Side-chain changes in a minibinder against a DUF403 protein

The target is a DUF403 domain-containing protein from Micrococcales, or possibly one domain of it: MLSRIAESLFWIGRYVERADGTARILDVHLERLNHLPLEEQRSVARELLAVMGARPQSEEFGLPELLHALAYDKTSATSIAGSLGAARENARRARETVSSSLWESLNTTYYGLNQHRKDVVGTYRFCNWSWNAPQWSGASRTPR

The starting design is a 76-residue minibinder: MKKKKLSEKEKQKLAMRLLEAEREAYEIRAKLSPKLVKGELTEEEAKELKKAMRIVEIISDNDDKSPEELEEAVNE

The site is largely helical. The binder's first helix runs from the target's Phe10, across a charged stretch bearing Arg14, Glu17, Arg18 and Arg24, to a mostly hydrophobic patch around His29, Leu48 and Val51. The binder's other two helices and the loop between them add further contacts.

All structures and outcomes here are computed rather than measured, with each effect judged by comparing predicted interfaces. Each variant is built on the best design so far, the incumbent.

We begin with Ala30→Asp and Ser33→Gly in the first helix. The alanine rests against target Arg24, and the serine hydrogen-bonds to target His29. Compared with the starting design, the pair produces much looser predicted binding. The model cannot place this variant reliably. Losing the hydrogen bond or putting a flexible glycine in the helix could be responsible, but the two changes cannot be separated.

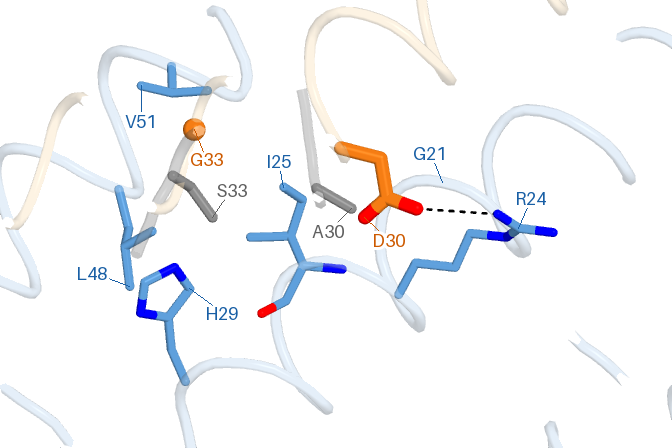
Ala30→Asp and Ser33→Gly near target Arg24 and His29, with old side chains in gray, new ones in orange and target residues in blue. Each close-up shows one of several predicted models, with close polar atoms joined by dashes; the text follows the consensus of the predictions, so the two can differ.

Ala15→Asn alters a first-helix residue that lies against target Phe10. With this change, predicted binding comes out weaker than for the incumbent. No dependable pose emerges, though a polar amide is plausibly a poorer partner for the aromatic ring than a compact methyl group.

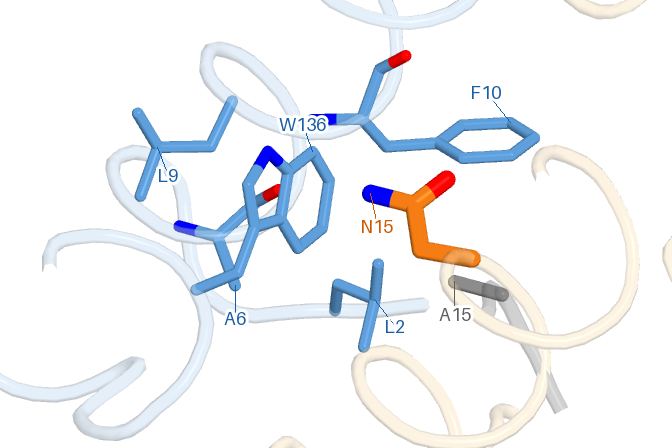
Ala15→Asn, with the variant laid onto the earlier design's pose, near target Ala6, Leu9 and Phe10.

Tyr26→Glu comes with Ser33→Thr. The tyrosine, midway along the first helix, covers target Glu17, Arg18 and Gly21, while the serine meets target His29. This variant is predicted to bind far less tightly than the incumbent, and its placement is uncertain. Glutamate would give up the ring's broad surface and bring a negative charge near Glu17, although the branched threonine may also contribute.

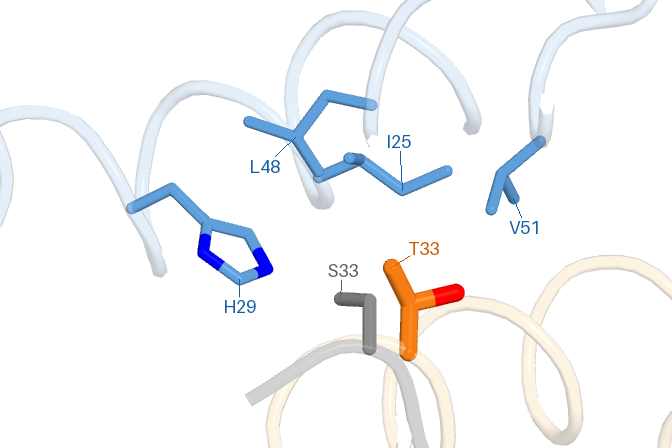
Ser33→Thr among target Ile25, His29, Leu48 and Val51.

Ala15→Phe and Met53→Glu change the contact with target Phe10 and a second-helix contact with target Val51, respectively. Given both, the model expects diminished binding. It offers no trustworthy geometry, so crowding at Phe10 and a charge beside the nonpolar Val51 both remain possible causes.

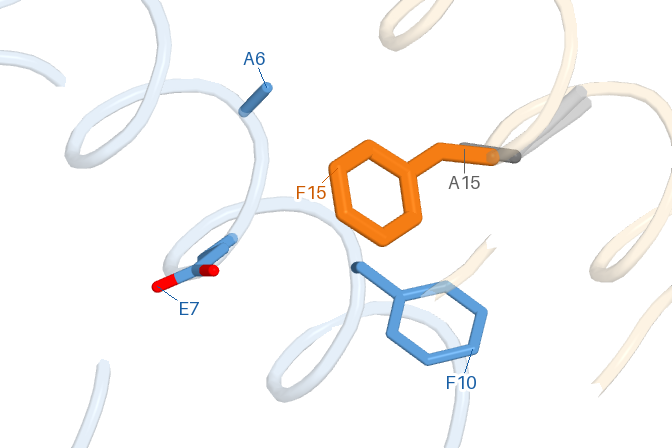
Ala15→Phe beside target Ala6, Glu7 and Phe10.

Ser33→Val, on its own, replaces the side chain that hydrogen-bonds to target His29. It produces much looser predicted binding than the incumbent, with no settled pose. Serine probably suits this spot because it is both small and able to hydrogen-bond. That would also fit the earlier paired variants, since glycine lacks the hydroxyl and threonine adds a branch.

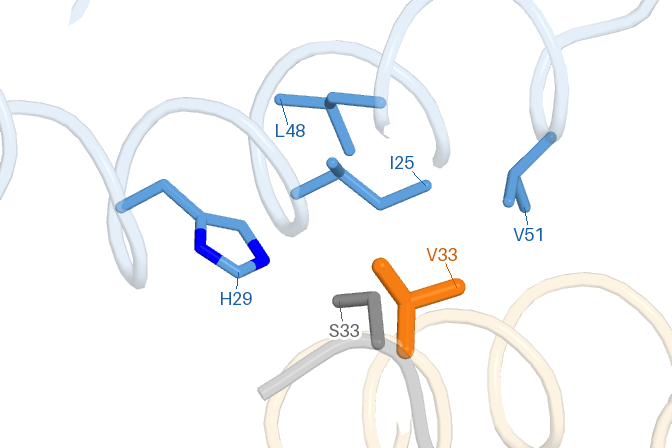
Ser33→Val with target His29 and nearby Ile25, Leu48 and Val51.

Leu19→Gly removes a first-helix side chain that touches target Phe10, Gly13, Arg14 and Trp136. With glycine, predicted binding comes out stronger, and this variant becomes the incumbent. Gly19 only grazes target Arg14, but binder Ile59 and Leu70 now reach target Trp11, and binder Asp63 hydrogen-bonds to target Tyr15. In exchange, Asp63 loses its salt bridge to target Arg14, and binder Arg23 its packing against target Glu17. Removing the leucine may let the rest of the binder settle closer around Trp11.

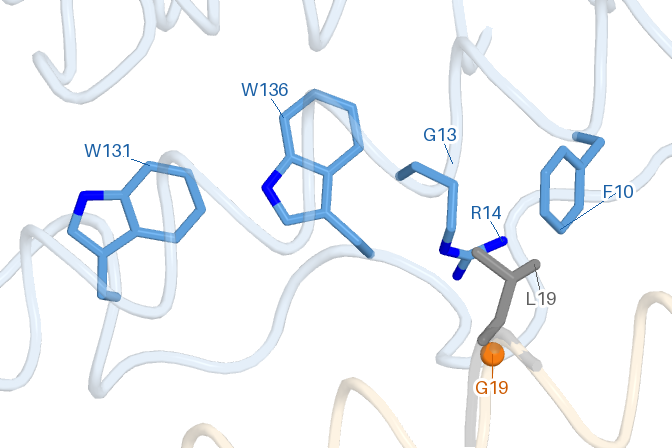
Leu19→Gly near target Phe10, Gly13, Arg14 and Trp136.

Gly19→Ala adds a methyl group at that glancing contact with target Arg14. The variant is predicted to bind far less tightly than the incumbent, and it cannot be placed with confidence. The new arrangement may leave no room for a side chain, but size alone is not the explanation, since the much larger leucine was accommodated in the starting design.

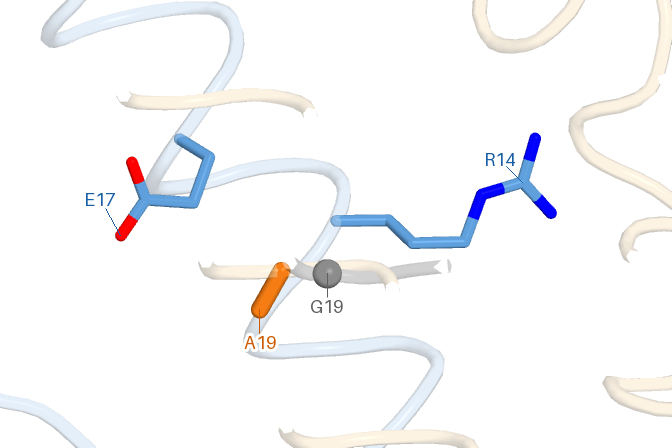
Gly19→Ala beside target Arg14 and Glu17.

Glu22→Phe and Glu27→Gln remove two negative charges from the first helix. Glu22 lies against target Arg14 and forms a salt bridge with it, whereas Glu27 now only brushes target Arg24. Given these changes, the model expects greatly diminished binding and finds no reliable pose. I suspect the lost pairing with Arg14, though neither change is tested alone.

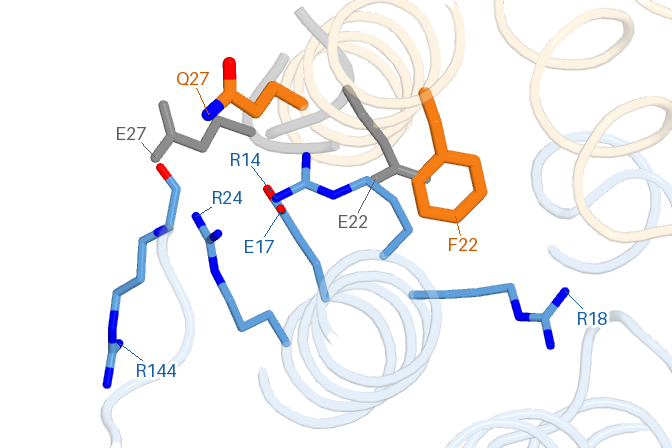
Glu22→Phe and Glu27→Gln near target Arg14, Glu17, Arg18 and Arg24.

Val37→Tyr sits at the far end of the first helix, where the valine meets target His29, Val44 and Leu48. Relative to the incumbent, it produces much looser predicted binding. The complex is too uncertain to read contacts from, but a phenol ring is probably too large for a niche that suits valine.

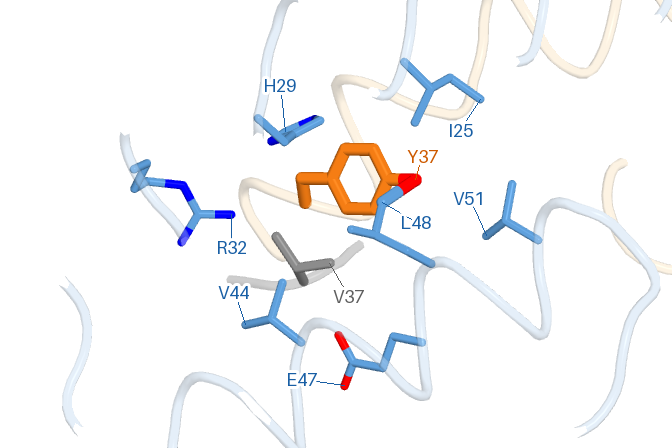
Val37→Tyr among target His29, Val44, Glu47 and Leu48.

Gln12→Met in the first helix is paired with Pro67→Leu in the third. The glutamine has no consistent partner, and the proline touches target Phe10. With both changes, predicted binding comes out stronger, and both are carried forward. Met12 lies against target Ile5, Ala6 and Leu9, while Leu67 keeps the Phe10 contact. The pose shifts, so that binder Arg23, Ala30 and Val37 gain packing against target Glu17, Arg24 and Glu47, respectively, while some contacts with target Gly21, Val44 and Val51 go. Wider hydrophobic coverage is a likely reason, but the credit belongs to the pair.

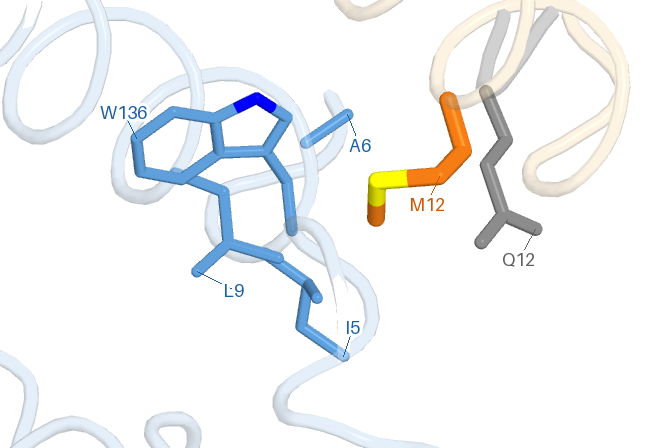
Gln12→Met, with the old binder laid onto the new pose, near target Ile5, Ala6 and Leu9.

Arg23→Ile replaces a first-helix residue that both packs against target Glu17 and forms a salt bridge with it. This variant is predicted to bind far less tightly than the incumbent. Isoleucine still touches Glu17 but cannot pair with its charge, which suggests that the salt bridge matters. Elsewhere, binder Met53 regains target Val51, while packing is lost at target Leu9 and His29.

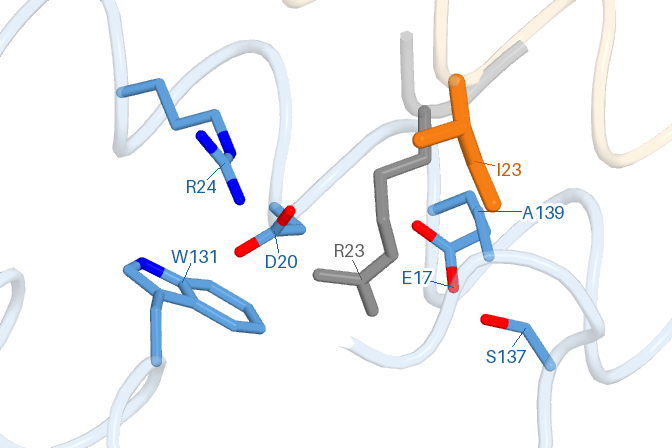
Arg23→Ile near target Glu17, Asp20 and Arg24.

Ser60→Trp changes a second-helix residue that scarcely reaches target Arg18. Given tryptophan, the model expects greatly improved binding, and the variant becomes the incumbent. The indole lies against target Trp11, Arg14, Tyr15 and Arg18, where aromatic rings and long arginine side chains are good company for a broad, flat group. Filling this space apparently far outweighs binder Met12's loss of contact with target Ile5 and Leu9.

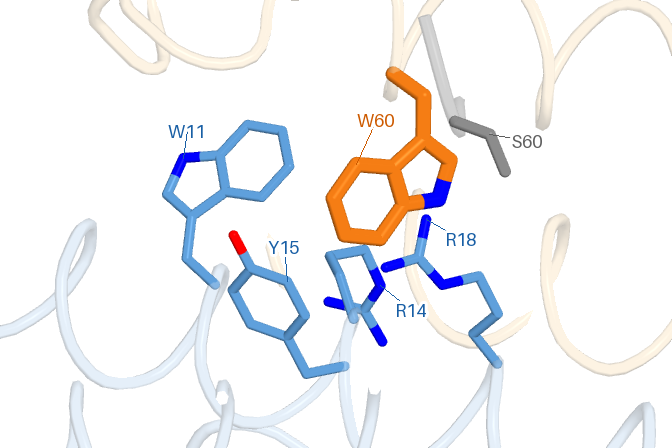
Ser60→Trp among target Trp11, Arg14, Tyr15 and Arg18.

Ala30→Asp returns, now with Val37→Ile. The alanine touches target Arg24, and the valine target His29, Glu47 and Leu48. Together the changes produce looser predicted binding than the incumbent. Locally both look attractive, as Asp30 forms a salt bridge with Arg24 and Ile37 adds target Val44. However, binder Tyr26, Pro34 and Ile59 lose their respective contacts with target Gly21, Val28 and Arg14, so the added bulk may disturb the wider fit.

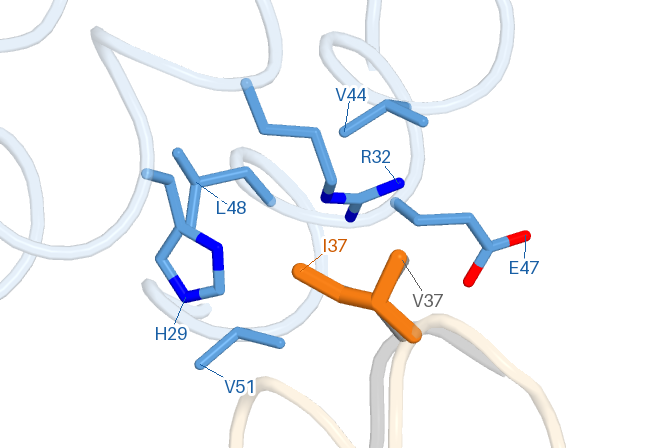
Val37→Ile among target His29, Val44, Glu47 and Leu48.

Glu8→Leu lies near the start of the first helix, where the glutamate touches target Ser3. With leucine, predicted binding comes out about equal to that of the incumbent, which stays. Leu8 only skims target Ala6, and binder Arg23 comes close to the similarly charged target Arg24. This edge position probably buries too little surface to reward a hydrophobic residue.

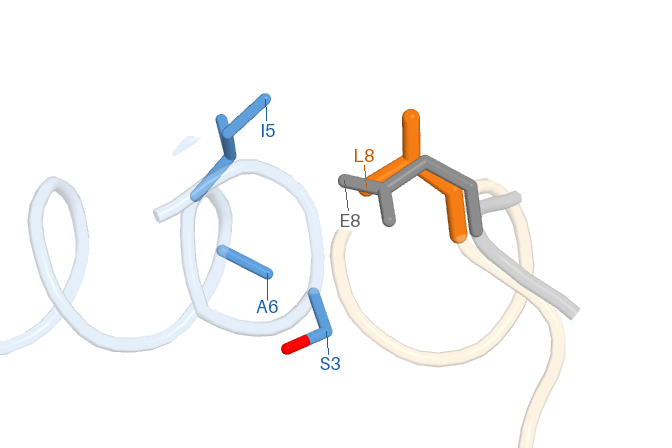
Glu8→Leu near target Ser3, Ile5 and Ala6.

Gly19→Asp and Tyr26→Thr change the glycine beside target Arg14 and the ring over target Glu17, Arg18 and Gly21. The variant is predicted to bind far less tightly than the incumbent. Asp19 hardly reaches target Phe10, and Thr26 keeps only Gly21. The binder shifts, gaining contacts at target Val44 and Val51 but losing others at Arg14, Arg24 and Met52. Either the missing ring or the new charged side chain could drive that movement.

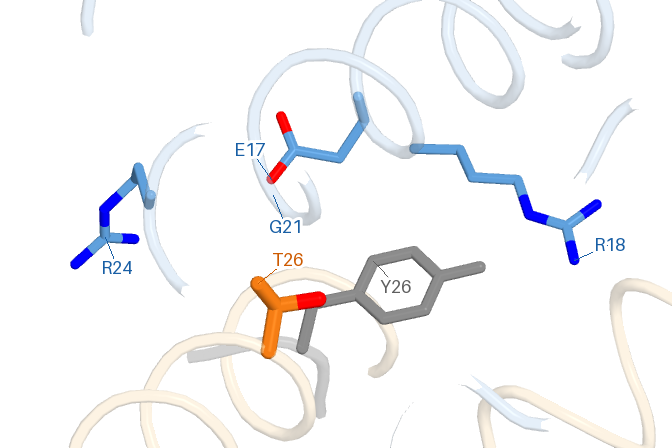
Tyr26→Thr near target Glu17, Arg18 and Gly21.

Ala30→Ser adds a hydroxyl to the side chain resting on target Arg24. Given this change, the model expects essentially unaltered binding, and alanine is kept. The serine makes only faint contact with target Arg24, Ile25 and Val28, so it seems small enough to fit without adding anything useful.

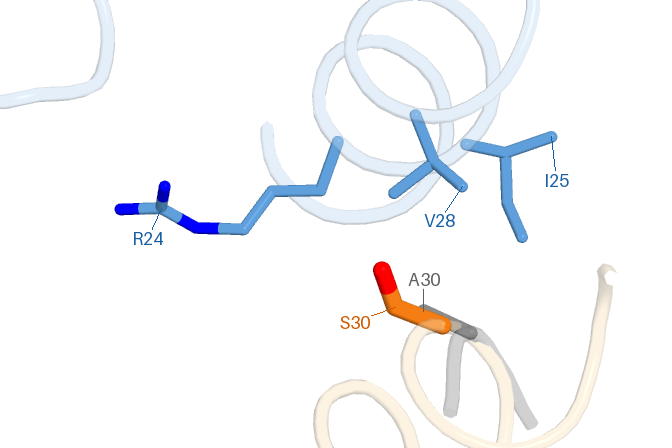
Ala30→Ser beside target Arg24, Ile25 and Val28.

Leu36→Phe changes a residue late in the first helix that leans on target Val51. It produces predicted binding roughly equivalent to the incumbent's and is not adopted. The ring keeps Val51 and adds target Ala50, and binder Arg29 regains a hydrogen bond to the backbone of target Gly21. The contacts do not explain why these additions bring no clear gain.

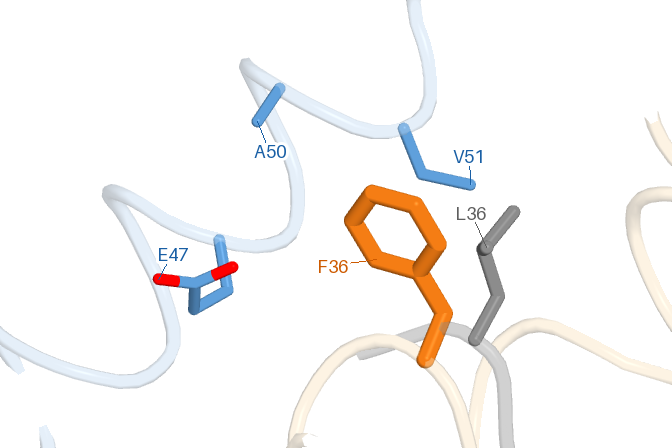
Leu36→Phe near target Glu47, Ala50 and Val51.

The best design overall carries Gln12→Met, Leu19→Gly, Ser60→Trp and Pro67→Leu. Its interface is modelled with confidence, and it is predicted to bind much more tightly than the starting design.

Its sequence is: MKKKKLSEKEKMKLAMRLGEAEREAYEIRAKLSPKLVKGELTEEEAKELKKAMRIVEIIWDNDDKSLEELEEAVNE

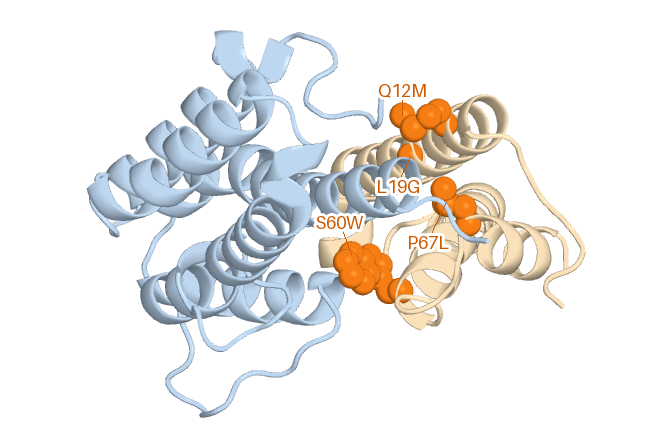
The whole final complex, with the target in pale blue, the binder in pale orange and the side chains that differ from the start as orange spheres.

For this target, the predictions favor a long helix spanning the site, supported by a large aromatic side chain from the second helix. Tryptophan at binder position 60, against target Trp11, Arg14, Tyr15 and Arg18, gives the clearest predicted gain. Around target Ala6 and Phe10 they favor nonpolar binder residues, with a small Ala15 and the Met12 and Leu67 pair. At binder position 19 they prefer glycine to both leucine and alanine.

Across the charged middle, the predictions favor complementary charges and a broad ring: binder Arg23 against target Glu17 and, on the evidence of paired changes only, binder Glu22 against target Arg14 and binder Tyr26 over target Gly21. Near target His29 they favor compact binder side chains, namely a hydrogen-bonding serine at 33, valine at 37, and alanine or serine at 30.

The changes they disfavor are removing the salt-bridging charges, putting a polar amide at 15, replacing Ser33 and placing a bulky ring at 37. The hydrophobic replacements tried at binder positions 8 and 36 make little predicted difference, and a new local contact, even a salt bridge, is worth having only if the interface as a whole benefits.